# Nanobody substitutions against dTDP-4-dehydrorhamnose 3,5-epimerase

Target sequence: MKITETDIPGVLIIDPDVHGDKRGWFMETWQQKRYEEAGIVDTFVQDNMAMSCHGILRGLHLQHPHAQGKLVQVIMGEVFDVAVDVRRDSPYFGQWVGVILSGDTRRQLWVPAGFAHGYVVTSNQAIFSYKCTELYNPQTELSIRWDDEDIGIDWPIVGKPSLSDKDAEAPALKDIAEDRLPEYQP

Starting nanobody: QVQLVESGGGLVQAGGSLRLSCGASGTIYIITRMGWYRQASGKQRELVASIRDDGETKYADSVKGRFTISRDNAKNTVYLQMNSLKPEDTAVYYCKAFLRGELYRSNYWGQGTQVTVSS

A model of the two together, with the target as the first chain:
Amino acid sequence: MKITETDIPGVLIIDPDVHGDKRGWFMETWQQKRYEEAGIVDTFVQDNMAMSCHGILRGLHLQHPHAQGKLVQVIMGEVFDVAVDVRRDSPYFGQWVGVILSGDTRRQLWVPAGFAHGYVVTSNQAIFSYKCTELYNPQTELSIRWDDEDIGIDWPIVGKPSLSDKDAEAPALKDIAEDRLPEYQP
Amino acid sequence: QVQLVESGGGLVQAGGSLRLSCGASGTIYIITRMGWYRQASGKQRELVASIRDDGETKYADSVKGRFTISRDNAKNTVYLQMNSLKPEDTAVYYCKAFLRGELYRSNYWGQGTQVTVSS
């Protein structure tokens, strides 16, 4: 299992071992002890799966309080997956990492609690799967505009993505009251 | 790691001009966009101007016609020519670069340079 640290401490790219022959392949998608040794020590309490078509963009989302860490992967297809540091007083505030995840690479992204998360589908279809460290809580969910000019995510798409009304109407990061954002813990 | 080195800030009278520059070093990544942001005291950081590697530019409405962004791709350097400066332009100006690597994309900020416009 290969772990790559990104430019933002705590955001990890995981390349699991894949065992294959002519019959197919096998991989661990999560294994508590091996992932704890890599620094992913949180308890996972909810698993989600979604299917979306080309050009669907979900995000940027977080919960605070009741923040979620997310272990993210693509079962089939391809997405561009983004983590944005939105912790108050973080030296990385407003900085982001974006990575291509696909069913072919089987690559995963670890998005710690305190980050906003989103993705855009770059294949015809994608099946997106993730484990969460906190239950979904609609009362504490925050949305941040996907095309926030201060964040400046380099989405690898042509034209405008397809968004839910909620995501299309989301505020810019600068317009969110600071007491609604998670706090940086050094 | 990537280092962004800003220069050209300072004190200038209203109506004056300054030229900021920002050089990027220490990277094997493609720098797809470079930009200038500013933060006035007590305010949030805002986009001033950005330029993509193909020359496409964006400007904040408050600086259009007064500021010009340009880029030297060979030197990985971005410039901001600021003309007709106003006291409202007083801020710390930050350089930002957007990186495209083989494994992931990211962005990086400079340390900032102070611009003060006196009346």

The site on the epimerase combines strand residues, including I13, F80 and Q95 to V99, with acidic loops around D7 and from E149 to D154. The starting nanobody meets it mainly through CDR3. Numbering is sequential along each chain, rather than by an antibody scheme.

All structures and outcomes here are computed, and none is measured. Each mutant is made from the best design so far, called the reference, and compared with it.

## R105Y

Binder R105, in CDR3, lies against target F80 and W96, forms a salt bridge with D154 and pairs its backbone with G98. For the R105Y variant, the predicted strength of binding grows, and it becomes the reference.

Tyrosine keeps the backbone pairing and packs on target F80, W96 and G98, a patch that probably suits an aromatic ring. Binder R33 takes over the D154 salt bridge from positions 100 and 105 and bonds to the target G152 backbone, while binder W109 reaches target Q95.

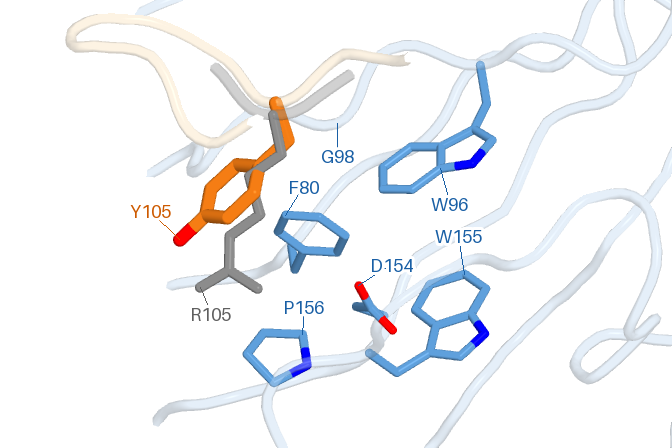
R105Y beside target F80, W96, G98 and D154, with the old side chain gray, the new one orange and target residues blue. These views use one predicted model apiece and draw its polar contacts as dashes; the text counts only contacts that most of the models share.

## N107W

Binder N107, also in CDR3, touches target Q95 and W96 and hydrogen-bonds to both. Once N107W is made, the binder is expected to grip far more loosely than the reference does. No reliable bound structure emerges. An indole may be too bulky this close to the target strand.

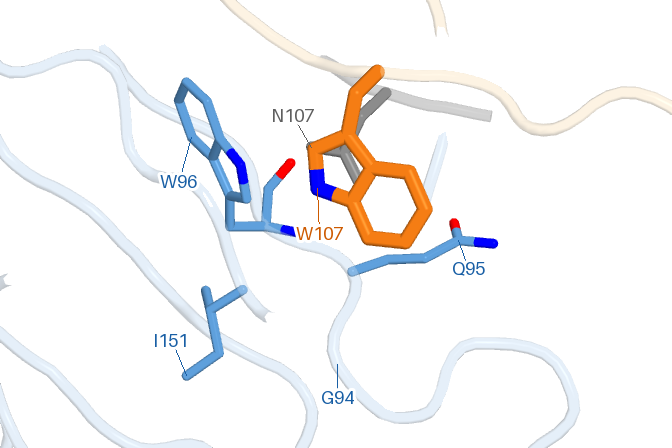
N107W near target Q95, W96 and I151.

## N107L

Leucine replaces the same asparagine, which bonds to the target W96 backbone. In the prediction, N107L is strongly unfavorable to binding. The nanobody's placement becomes uncertain. Leucine is near asparagine in size, which suggests that losing the polar amide matters as well as bulk.

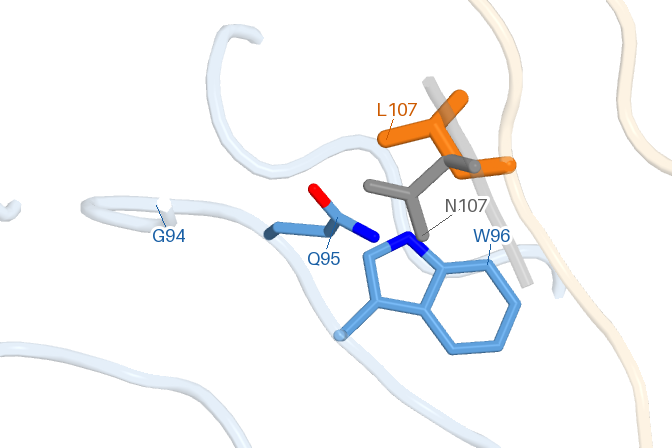
N107L beside target G94, Q95 and W96.

## Y105Q

Binder Y105 rests on target F80, W96 and G98. The modelled interaction of the Y105Q variant loses much of the reference's strength. There is no dependable structure to inspect, but glutamine plausibly covers this aromatic patch less well than tyrosine or the longer arginine.

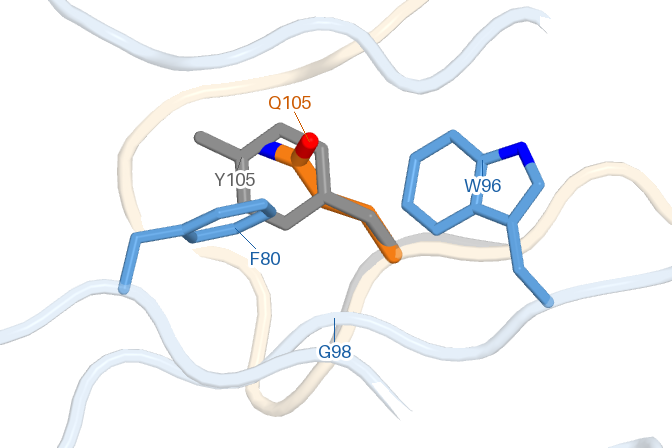
Y105Q against target F80, W96 and G98.

## S106I

Binder S106, in CDR3, touches and hydrogen-bonds to target D7. As a result of S106I, much predicted affinity is lost.

Isoleucine still touches D7 but has no hydroxyl to offer it, a likely cost beside a carboxylate. Binder Y29 gains a bond to D7, while the bond from binder R33 to target G152 and some packing on target Q95 disappear.

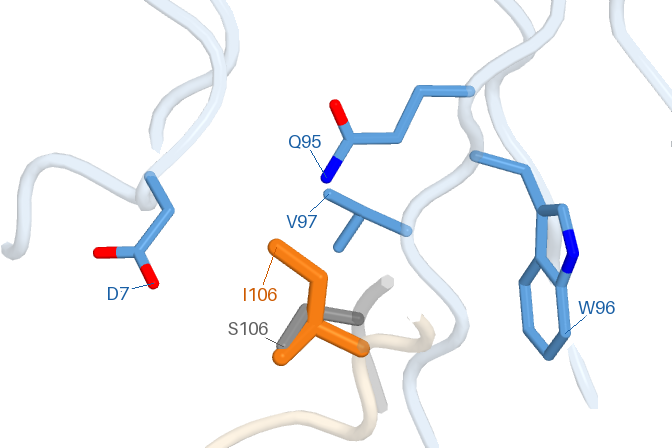
S106I with target D7 and Q95 to V97.

## L103I

Binder L103, in CDR3, leans on target T4. With L103I, computed binding strength grows, and the substitution is carried forward. Isoleucine packs on target I13 instead, so its different branching may give it a more hydrophobic partner.

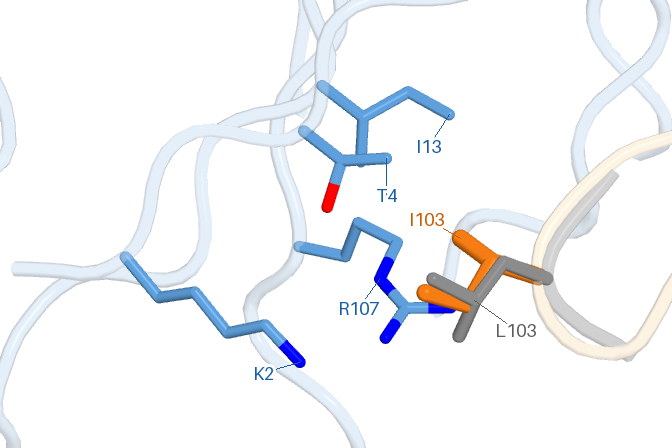
L103I near target T4 and I13.

## N107Q

In this reference, binder N107 packs on target W96 and bonds to its backbone. Once N107Q is made, the binder is predicted to hold the target more loosely.

Glutamine keeps those contacts, adds a bond to W96 and touches Q95, and binder T32 bonds to target D154. However, framework residues Y37 and Q44 lose their respective contacts with target E149 and K174. The longer side chain may shift how the nanobody sits.

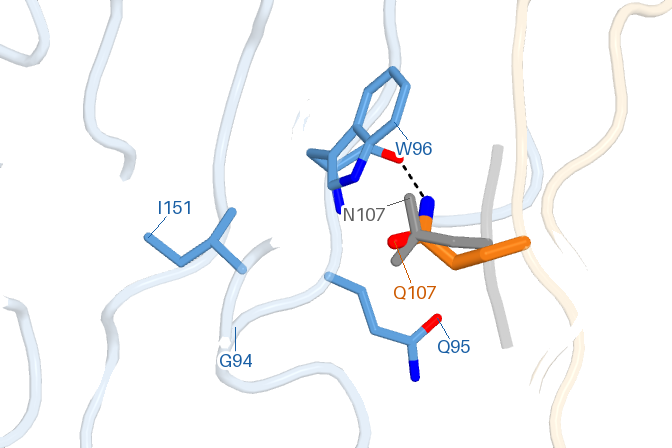
N107Q beside target Q95, W96 and I151.

## R33I/S106R/N107D

Binder R33, in CDR1, engages target G152 and D154, while S106 bonds to target D7 and N107 to target W96. Together, these substitutions appear highly unfavorable to modelled binding. No convincing complex is found. Losing the salt bridge or altering two CDR3 hydrogen-bond donors could be responsible, but the effects cannot be separated.

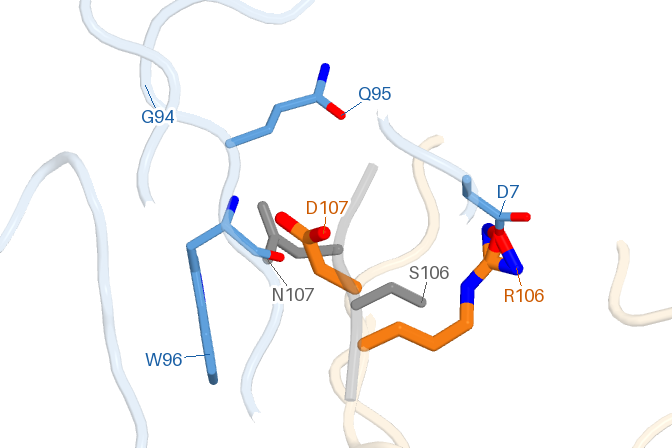
The S106R and N107D substitutions near target D7, Q95 and W96.

## Y104F

Binder Y104, in CDR3, sits among target T6, D7, I13 and V97, bonding to both the backbone and side chain of D7. The Y104F interaction loses predicted strength against the reference.

Phenylalanine retains the packing, and binder I103 gains target T4, but both bonds to D7 vanish. The hydroxyl therefore seems to contribute beyond what the ring supplies.

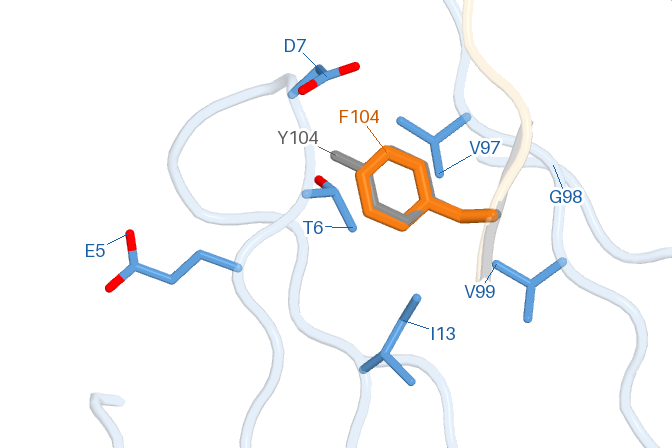
Y104F among target T6, D7, I13 and V97.

## T32S

Binder T32, in CDR1, only grazes target D154. With T32S, a large loss of affinity is computed. Serine makes the same marginal contact, so the contacts do not explain the result.

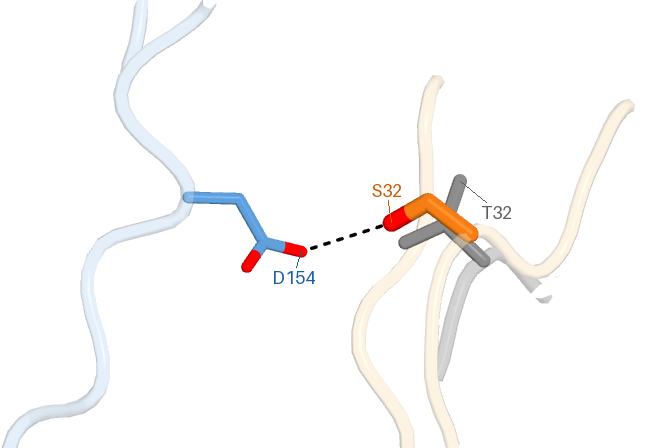
T32S near target D154.

## K96Y

Binder K96, at the base of CDR3, bonds to the backbone of target D150 and I151. For the K96Y variant, predicted binding strength shrinks sharply.

Tyrosine bonds to the target G152 backbone instead, and binder Q44 loses its bond to target K174. A flexible, positive lysine probably fits this acidic loop better than a rigid, neutral ring.

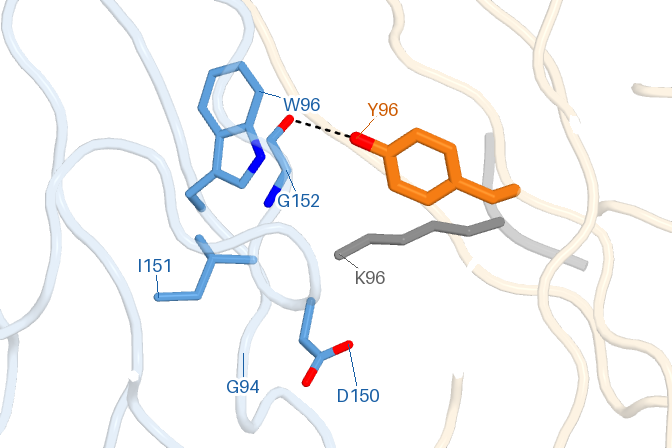
K96Y beside target D150, I151 and G152.

## N107P

Binder N107 lies along target W96, bonded to its backbone. Once N107P is made, the expected grip is far looser than that of the reference. The binding geometry is unresolved. Proline removes the side-chain amide and backbone NH, and may also distort the loop.

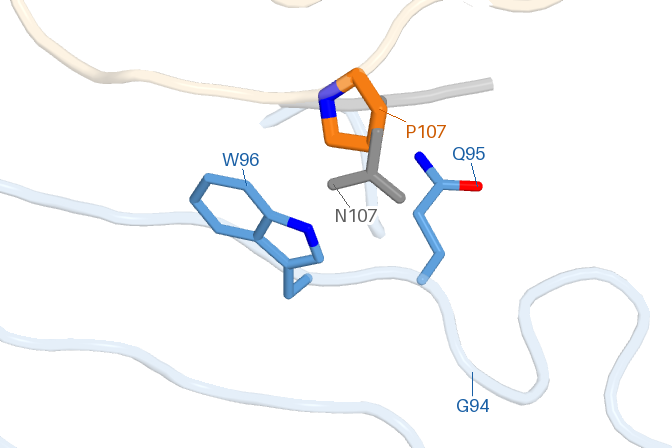
N107P next to target G94, Q95 and W96.

## T32N/R33P/S106R

Binder T32 brushes target D154, R33 holds target G152 and D154, and S106 bonds to target D7. This combination is predicted to be very unfavorable to binding. It yields no trustworthy placement. Like the earlier triple mutant, it removes R33 and introduces R106, though neither change is tested alone.

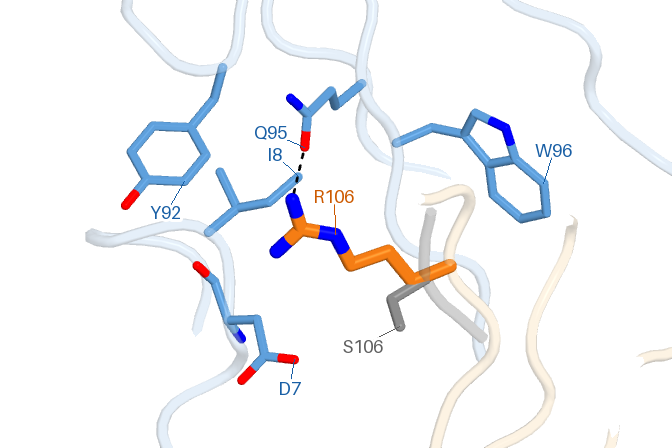
The S106R substitution near target D7, Y92 and Q95.

## K96V/Y104L/Y105H

Binder K96 contacts the target's D150 loop, Y104 its D7 region and Y105 its F80/W96 patch. The mutant's computed interaction is far weaker than the reference's. No clear bound arrangement remains, perhaps because two hydrogen-bonding side chains go just as the ring at 105 shrinks.

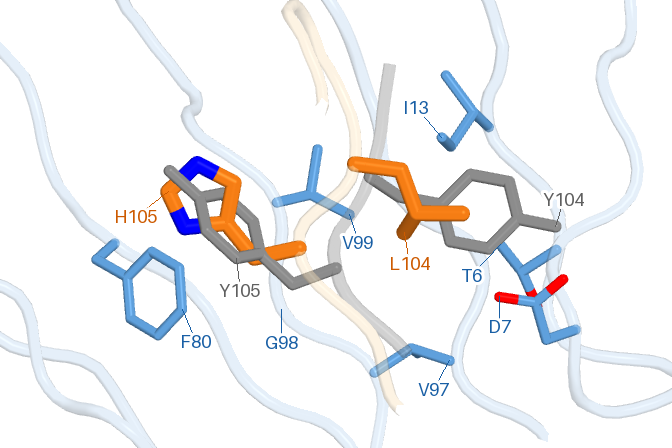
The Y104L and Y105H substitutions with target D7, I13, F80 and V97.

## I30R/D53N/N107Q

Binder I30 in CDR1 and D53 in CDR2 make no persistent target contact, while N107 engages target W96. As a result of I30R/D53N/N107Q, predicted affinity is gained, and all three substitutions enter the reference.

Q107 keeps the W96 contacts and bonds through its backbone to target Q95. Binder Y37 moves from target E149 to D150, and binder Q44 from target K174 to F93. R30 and N53 still have no stable partner, yet N107Q alone fares worse, so one or both appear to matter. They make the binder more positive, which might suit this acidic site.

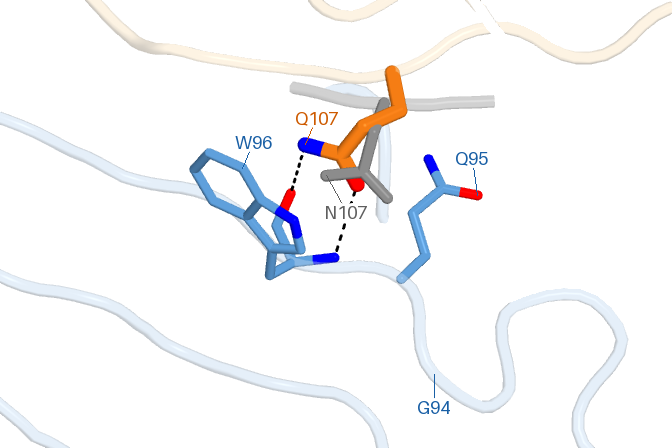
The N107Q substitution beside target G94, Q95 and W96.

## Q107I

Binder Q107 now bonds to target Q95 and W96. For Q107I, modelled binding strength falls steeply. The complex cannot be placed with confidence. As with leucine, a nonpolar side chain presumably leaves the W96 backbone without its partner.

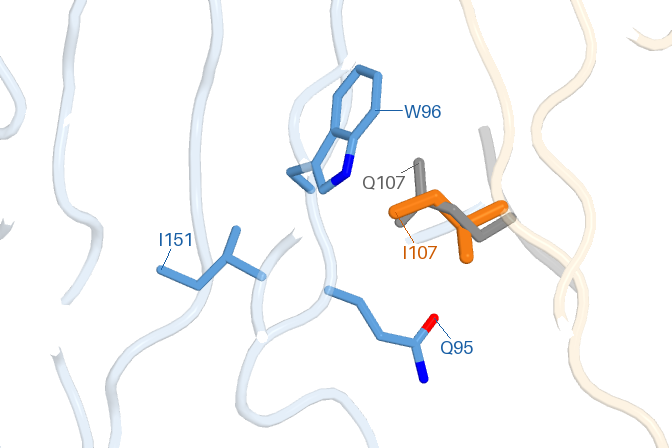
Q107I near target Q95, W96 and I151.

## Q107H

Histidine replaces the glutamine that bonds to the target W96 backbone. With Q107H, the binder is predicted to grip much more loosely. No reliable structure results. Polarity alone seems insufficient, perhaps because a ring cannot position its donor as an amide does.

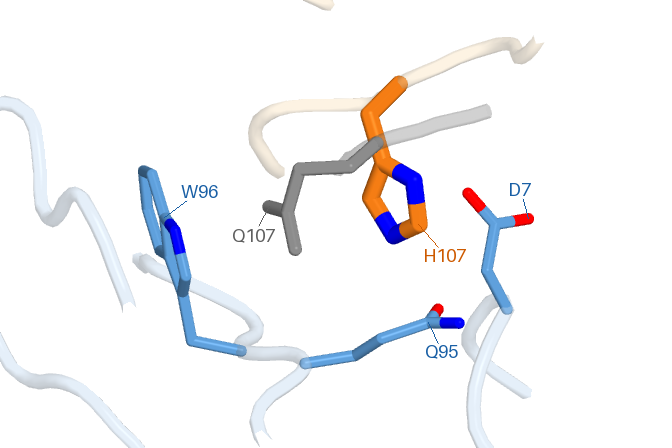
Q107H with target D7, Q95 and W96.

## R33H/I103D/Q107V

Binder R33 bonds to target G152, I103 rests on target I13, and Q107 engages target Q95 and W96. The three substitutions are computed to be strongly unfavorable to binding. The bound orientation is uncertain. A charge beside I13 and the missing amide at 107 are plausible causes, though neither is isolated.

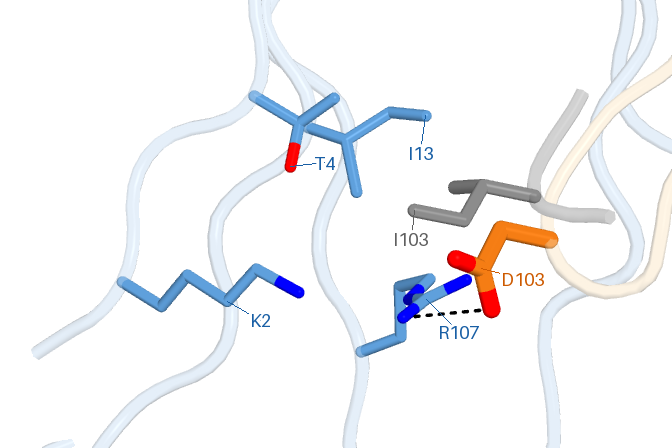
The I103D substitution near target T4 and I13.

## I30R/D53N/L103I/R105Y/N107Q

The best design overall carries these five substitutions. It is predicted to bind far better than the start, with a confidently modelled interface.

Final nanobody: QVQLVESGGGLVQAGGSLRLSCGASGTIYRITRMGWYRQASGKQRELVASIRNDGETKYADSVKGRFTISRDNAKNTVYLQMNSLKPEDTAVYYCKAFLRGEIYYSQYWGQGTQVTVSS

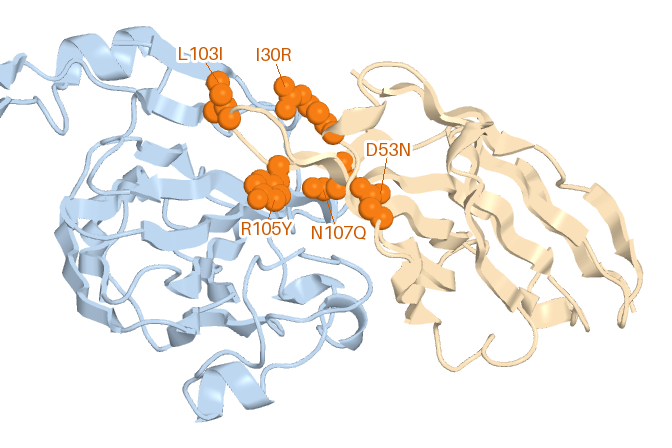
The final complex, with the target pale blue, the binder pale orange and side chains that differ from the start as orange spheres.

## What the target wants

The predictions favor a CDR3 that runs along the target's Q95 to G98 strand. They prefer isoleucine at binder 103 against target I13, tyrosine at 104 for packing and bonds to target D7, and tyrosine at 105 over target F80 and W96. Small, polar serine suits 106. Position 107 favors an amide that reaches the target W96 backbone, with glutamine coming out ahead only alongside I30R/D53N.

Around this core, the predictions support keeping binder K96 and T32, the latter for no evident contact reason. Binder R33, Y37, L47 and K58 meet the target's E149 to G152 loop, and Q44 meets target F93 and E178, though none of these is tested alone. The changes to avoid are nonpolar or ring side chains at 107, isoleucine at 106, glutamine at 105 and removal of the hydroxyl at 104.